The site on this target, a PqqD family protein from Bacillaceae, posed a mixed chemical problem. Its strands offered backbone groups in need of hydrogen-bond partners, while greasy side chains lay among charged ones on the strands and a neighbouring helix. A binder had to cover the former without stranding the latter.

Target sequence: MDKYIRNEQYDVTTNFDNEWIILNTDRFTVTKINDIGGFCWTLLKQPQSVHTLTQAIKQEYVEVNESIEKDIHHFLSELLTLNLINYAS

Starting minibinder, 91 residues: MNIIEIFLLIVRQLLNYLYRNKSSPMVNFEFSESALEELDEEDVEDVLEELIEALEEAEEEDEEDAVGSLDFDRQLPFPNQYRITIHFPKD

Predicted structure:
């Protein structure tokens, strides 16, 4: 099971009204993510898998789409592409 | 002009729009380094207008099944370019 962790070296993270804005000055990106994405982002300060993120979301949110694991996997893939997370080692 | 300073000017102007656009699940703006190197401070407003228009177009696609990923590529007159990626993961 793959695990992922935040790459904190060059990012500036701001939370405002349950929205997250992440700046990466190394790659010149600005990323805004919503409440559920931000929840995952806070958990990613420590190694997480799709499974552990899914379980955490189910515990935190009342109604969770049955495709949530697929959505999380896609979300993590995009964060990898943006160099905002790495595989944990 | 410092490339990071140009990037931060763009970000400062975008923050008001990004704050207003609270319904988007994930929006990413990526700028090429060479595109930023060609910009002056006075170009920043033109870049912002393009970015806001692209986001407004993406927001008008307010269909049910609102799960998807939208990519917008913008090219400057030279071979420099930047990319806007908008992600709509399910709830």
């Amino acid at each position: 099971m793959d695990k992922y962790i935040r790459n904190e070296q060059y990012d500036v993270t701001t939370n405002f009204d349950n929205e997250w804005i992440i700046l990466n000055t190394d790659r010149f990106t600005v990323t805004k993510i919503n409440d559920i994405g931000g929840f995952c982002w806070t958990l990613l300060k420590q190694p997480q898998s799709v499974h552990t993120l899914t379980q955490a979301i189910k515990q935190e949110y009342v109604e969770v789409n049955e495709s949530i694991e697929k959505d999380i996997h896609h979300f993590l893939s995009e964060l990898l592409t943006l160099n905002l997370i790495n595989y944990a080692s | 002009m410092n490339i990071i300073e140009i990037f931060l000017l763009i970000v400062r102007q975008l923050l008001n729009y990004l704050y207003r656009n609270k319904s988007s699940p994930m929006v990413n703006f990526e700028f090429s380094e060479s595109a930023l190197e060609e910009l002056d401070e006075e170009d920043v407003e033109d870049v912002l207008e393009e970015l806001i228009e692209a986001l407004e177009e993406a927001e008008e696609e307010d269909e049910e099944d609102a799960v998807g990923s939208l990519d917008f590529d913008r090219q400057l007159p030279f071979p420099n370019q930047y990319r806007i990626t908008i992600h709509f993961p399910k709830d």

All structures and binding outcomes here came from computation, not measurement. The starting design laid its first helix across the target's strands and paired its first strand with one of them. A script chose the swaps, and each mutant was compared with the baseline, the best design up to that point. Residues belong to the binder unless labelled as the target's.

## Mutant 1: first helix and first strand

L15->I + Y19->W + M26->I + N28->G was predicted to impair binding. In the baseline, helix residues L15 and Y19 rested on target I21 and F16, respectively. On the strand, M26 lay against target T31, I33 and F75, and N28 hydrogen-bonded to target T31. Glycine cannot supply that side-chain bond, but the mutant had no reliable pose to show which swap mattered.

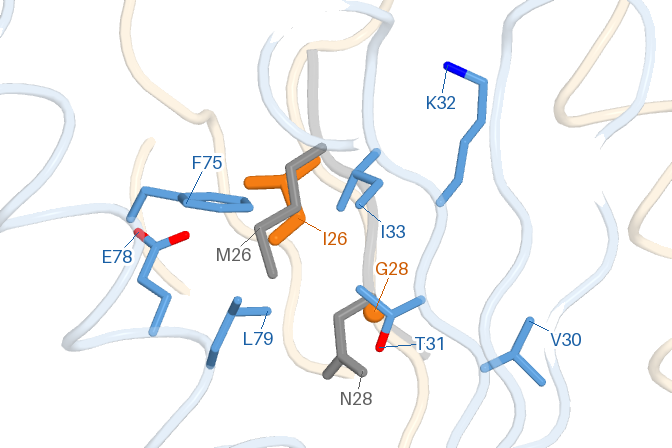
M26->I and N28->G near target T31, I33 and F75, with old side chains gray, new ones orange and target residues blue. The close-ups each come from a single predicted structure, whose polar contacts are dashed; only those that persist from model to model count as bonds in the text.

## Mutant 2: the paired strand

V27->L + F31->Y underperformed in silico. The original residues made backbone hydrogen bonds to target K32 and F28, respectively, and the mutant could not be placed with confidence. Leucine favors strands less than valine does, which may have weakened the pairing.

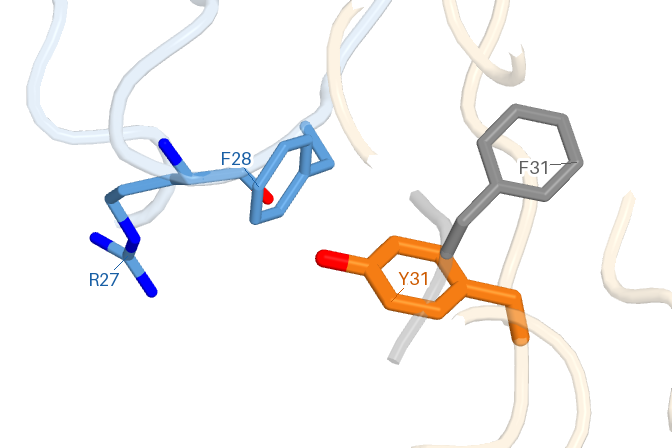
F31->Y near target R27 and F28, overlaid on the earlier pose.

## Mutant 3: around the connecting loop

Binding was predicted to diminish with L18->A + K22->R + P25->Y + E33->I. Previously, L18 grazed target K32, K22 formed a salt bridge with target D17, P25 bonded to target N34 through the backbone, and E33 leaned on target F28. Replacing proline might have loosened the loop, though no dependable pose emerged.

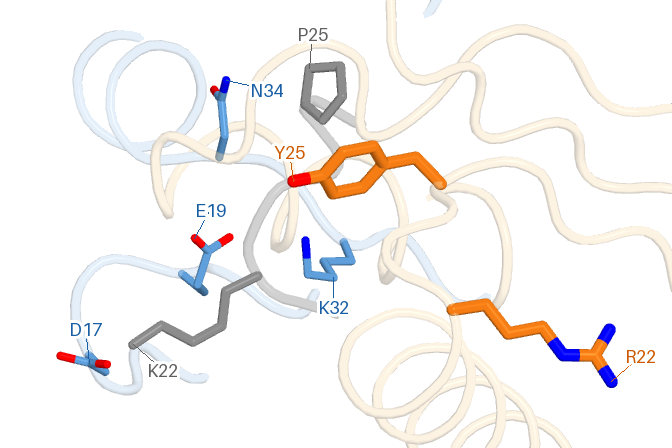
P25->Y and K22->R near target D17, E19, K32 and N34, overlaid on the earlier pose.

## Mutant 4: tyrosine and arginine

L18->Y + N28->R left predicted binding about the same. R28 kept the hydrogen bond to target T31 and the packing against target L82, and also reached target T29. Y18 found no lasting partner. Position 28 apparently had room for a longer hydrogen-bonding side chain.

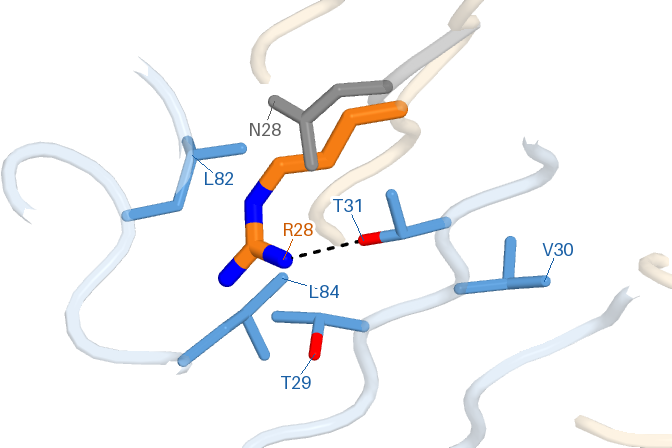
N28->R beside target T29, T31 and L82.

## Mutant 5: where loop meets strand

S24->F + V27->I was predicted to boost binding greatly. F24 gave up serine's backbone hydrogen bond to target K32 and only brushed target K32 and N34, while I27 preserved the strand pairing. Nearby, L18 settled onto target I21 and K22 formed a salt bridge with target E19.

The swapped residues' own contacts did not explain the gain. Perhaps they seated the loop and helix better, with branched isoleucine still suiting the strand. Both swaps entered the baseline.

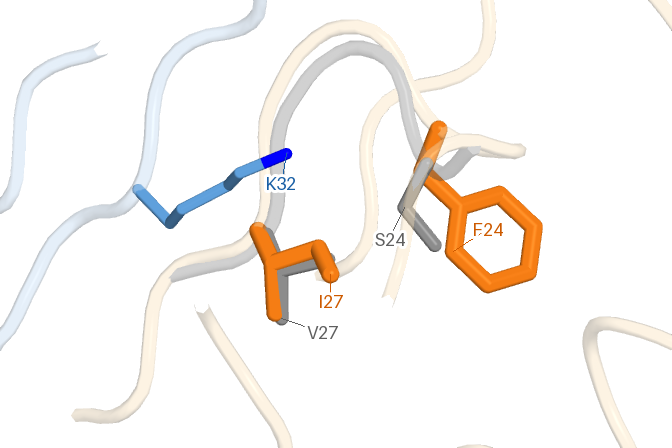
V27->I and S24->F near target K32.

## Mutant 6: tyrosine and glutamate

L15->Y + N28->E underperformed badly in silico, and its pose was uncertain. Tyrosine may have been too bulky where L15 met target I21. Alternatively, glutamate may have suited target T31 and the greasy L82 poorly, since it is negatively charged and cannot normally donate a hydrogen bond.

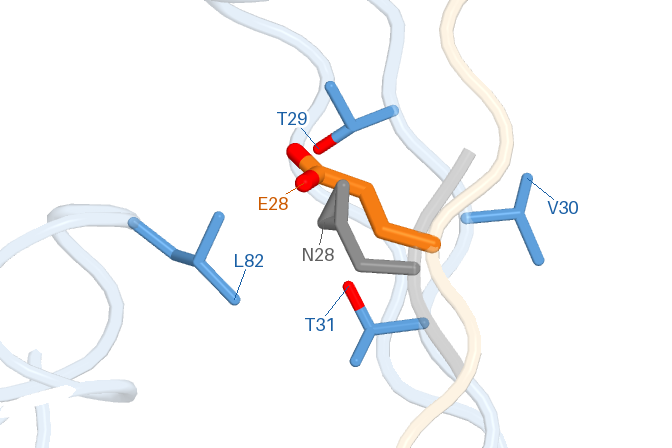
N28->E beside target T29, T31 and L82.

## Mutant 7: four scattered positions

F7->V + Y19->P + E30->Q + V67->A was predicted to impair binding severely. F7 had covered target T25, F28 and T29, Y19 had skimmed the surface around target F16, and E30 had rested on target T29. V67 had no stable contact. With no trustworthy pose, likely suspects were the lost aromatic bulk at 7 and a helix-breaking proline at 19.

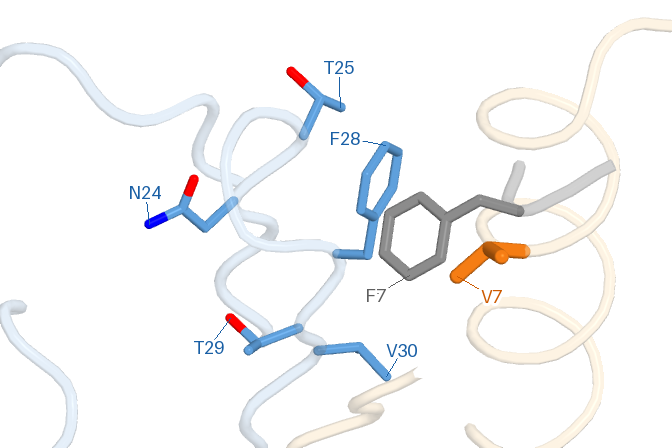
F7->V near target T25, F28 and T29, overlaid on the earlier pose.

## Mutant 8: moving a proline

Predicted binding diminished sharply with L18->P + P25->Y + I27->L + L55->I. Y25 added packing against target N34 and F75, and L27 against target K32, both keeping their backbone bonds. Position 55 stayed out of contact. However, P18 lost leucine's hold on target I21 and K32, N21 lost its backbone bond to target K32, and the K22 salt bridge disappeared. Proline plausibly distorted the helix and the loop after it.

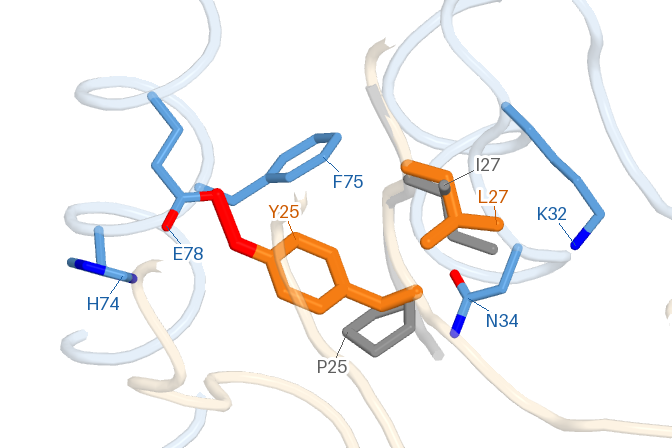
P25->Y and I27->L near target K32, N34 and F75.

## Mutant 9: two helices and a strand

I3->W + L8->I + N28->S + E33->I fell far short of the baseline in silico, with no convincing pose. I3 and E33 had both touched target F28, while L8 had grazed target L23 and T25. Tryptophan may have crowded the target's ring, or serine may have been too short to span target T31 and L82 as N28 had.

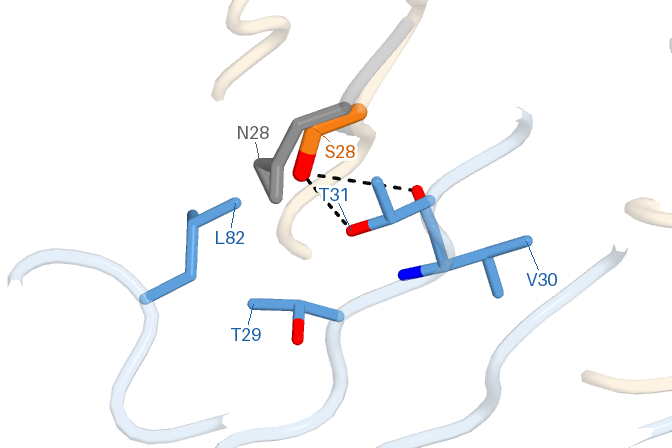
N28->S beside target T29, T31 and L82.

## Mutant 10: first strand and second helix

E30->M + L36->H was predicted to impair binding heavily. E30 had lain against target T29, and L36 against target F28. Polar histidine may have been a poor cover for that phenylalanine, but the pose was unresolved and neither swap was tested alone.

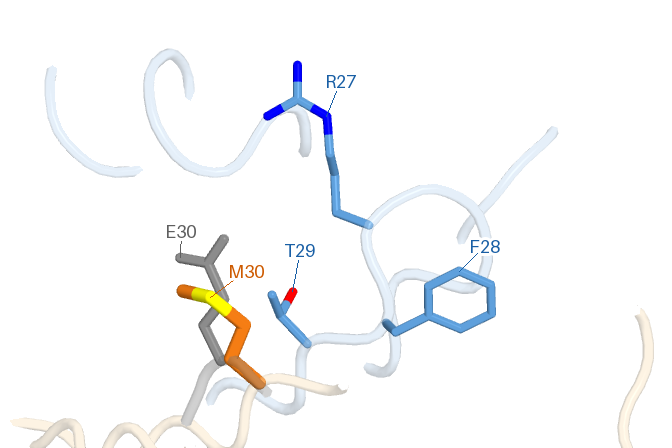
E30->M near target R27, F28 and T29.

## Mutant 11: facing the target's helix

L18->P + M26->I + H87->Y + D91->N underperformed in silico. I26 kept contact with target F75 and reached target E78 and L79, but let go of target T31, I33 and L82. Y87 traded packing on target E78 for a hydrogen bond to target H74, and N91 lost a faint touch on target N65. As in mutant 8, P18 lost contact along with the N21 and K22 bonds, again casting suspicion on proline.

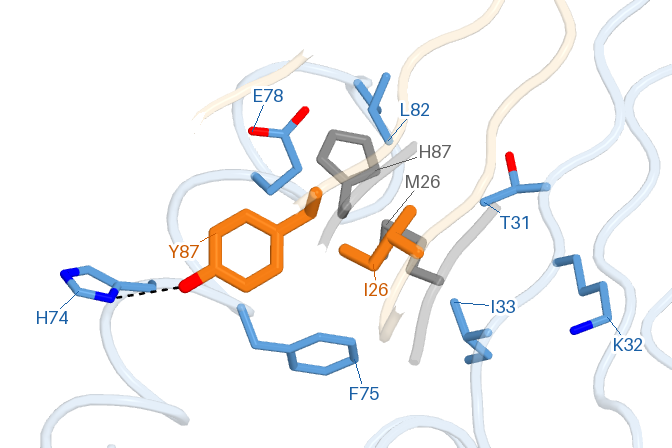
M26->I and H87->Y near target T31, I33, H74, F75 and E78.

## Mutant 12: two charged residues

L18->E + K22->R was predicted to diminish binding drastically. The binder shifted, E18 no longer held target I21 or K32, and R22 merely brushed target N34 instead of bridging to target E19. The N21 backbone bond also went. Placing a charge where leucine had covered a greasy patch may have unseated the region.

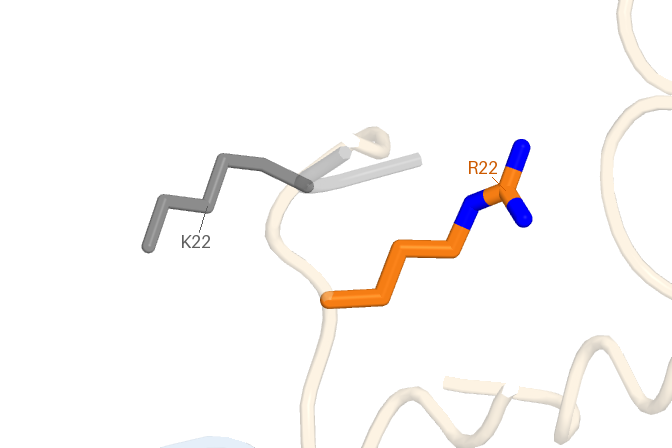
K22->R, with the old binder overlaid on the new pose and no target residue near enough to draw.

## Mutant 13: first and third helices

Y19->S + E50->I was predicted to impair binding. Tyrosine had lightly touched target N15, F16, E19 and I21, whereas serine only grazed target E19. L18 also slipped off target I21, and new packing of F78 against target I57 and I68 did not compensate. Position 50 remained out of contact, so losing the ring was the likelier cause.

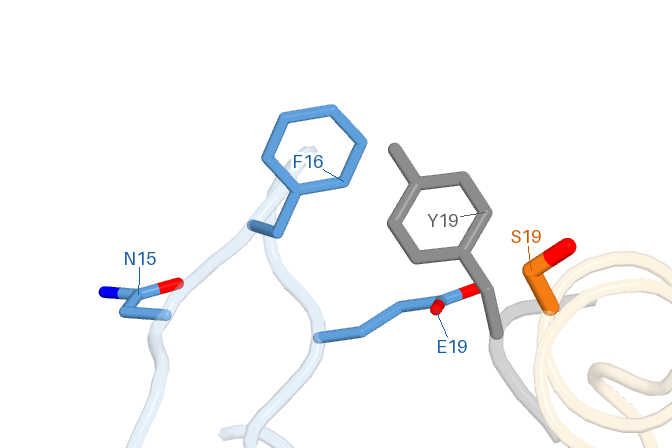
Y19->S near target N15, F16 and E19.

## Mutant 14: aspartate and histidine

N16->D + N28->H outperformed the baseline in silico, and both swaps were kept. H28 retained the hydrogen bond to target T31 and contact with target L82, adding packing against target T29. Position 16 had no persistent contact before or after. Arginine had made the same contacts in mutant 4 without a gain, so histidine's compact ring or an indirect effect of D16 may have made the difference.

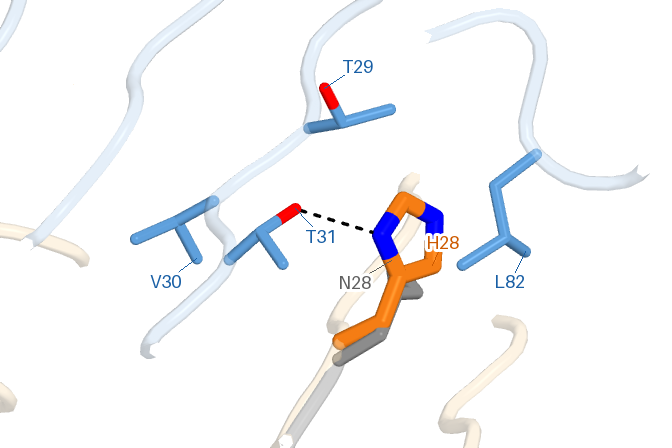
N28->H beside target T29, T31 and L82.

## Mutant 15: a helix and two strands

L15->I + F29->I + H87->R + P89->F was predicted to improve binding, and all four swaps joined the baseline. I15 still lay on target I21, and I29 kept both its backbone bond and its packing with target V30. R87, replacing a histidine by then out of contact, just reached target L82, while F89 had no steady partner.

Y19 gained a hydrogen bond to the backbone of target T14, although K22 packed less against target E19 and approached the like-charged target K32. The isoleucines may have subtly reseated the helix, but no single swap could be credited.

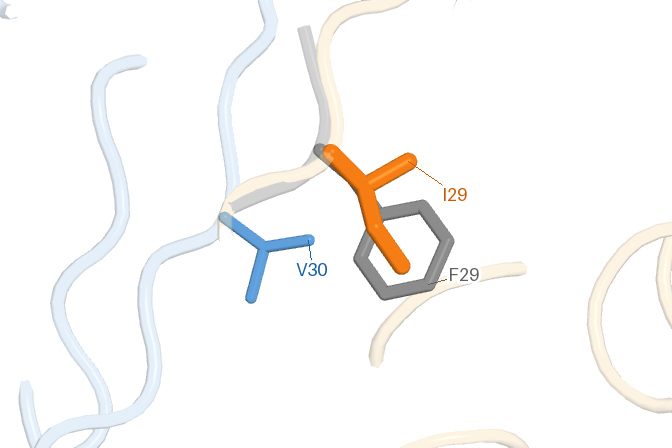
F29->I against target V30.

## Mutant 16: N-terminus and third strand

N2->T + R87->F underperformed in silico and was dropped. F87 gained packing against target H74, F75 and E78, while position 2 stayed out of contact. Elsewhere, Y19 lost a hydrogen bond to the backbone of target N15, although K22 moved clear of target K32. The added packing did not pay off, possibly because it cost that bond.

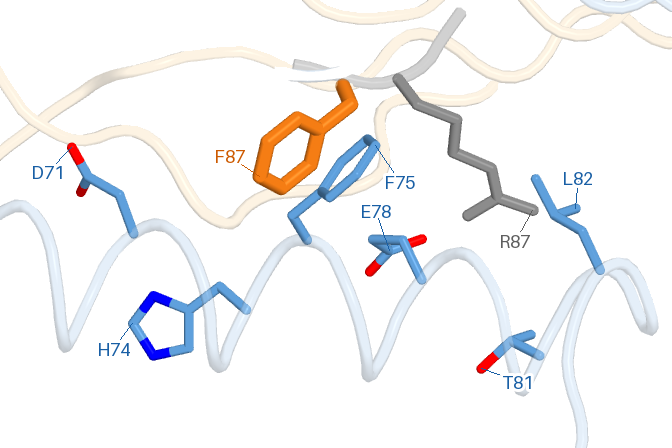
R87->F near target H74, F75, E78 and L82.

## What this target wants

Mutant 15 was the best design, with a confidently modelled interface and far better predicted binding than the start. It carried L15->I + N16->D + S24->F + V27->I + N28->H + F29->I + H87->R + P89->F.

Final sequence: MNIIEIFLLIVRQLIDYLYRNKSFPMIHIEFSESALEELDEEDVEDVLEELIEALEEAEEEDEEDAVGSLDFDRQLPFPNQYRITIRFFKD

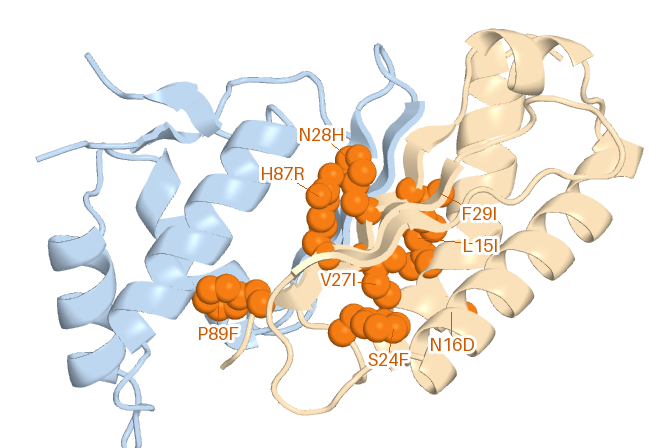
The whole final complex, with the target pale blue, the binder pale orange and side chains changed from the start as orange spheres.

The predictions favored a strand whose positions 27, 29 and 31 paired with the backbone of target K32, V30 and F28, with branched isoleucine at 27 and 29. Between them, position 28 suited a hydrogen-bonding side chain able to span target T29, T31 and L82, as histidine did. Flexible M26 linked target T31 to target F75 and L79.

They also favored largely greasy cover for the target's strands: I3, I4, F7, F31 and L36 around target F28, V11 on target L23 and V30, and aliphatic residues at 15 and 18 on target I21. Y19 supplied a ring and hydrogen bonds to the target's backbone, while the loop held on through N21, P25 and the K22 salt bridge to target E19.

Swaps came in groups, so the warnings were tentative. The predictions disfavored proline in the first helix, a charge at 18, small residues at 7 or 19, histidine at 36, and glycine, serine or glutamate at 28. Aromatics at 25 or 87 added contacts with the target's helix, but appeared only in mutants predicted to bind less well.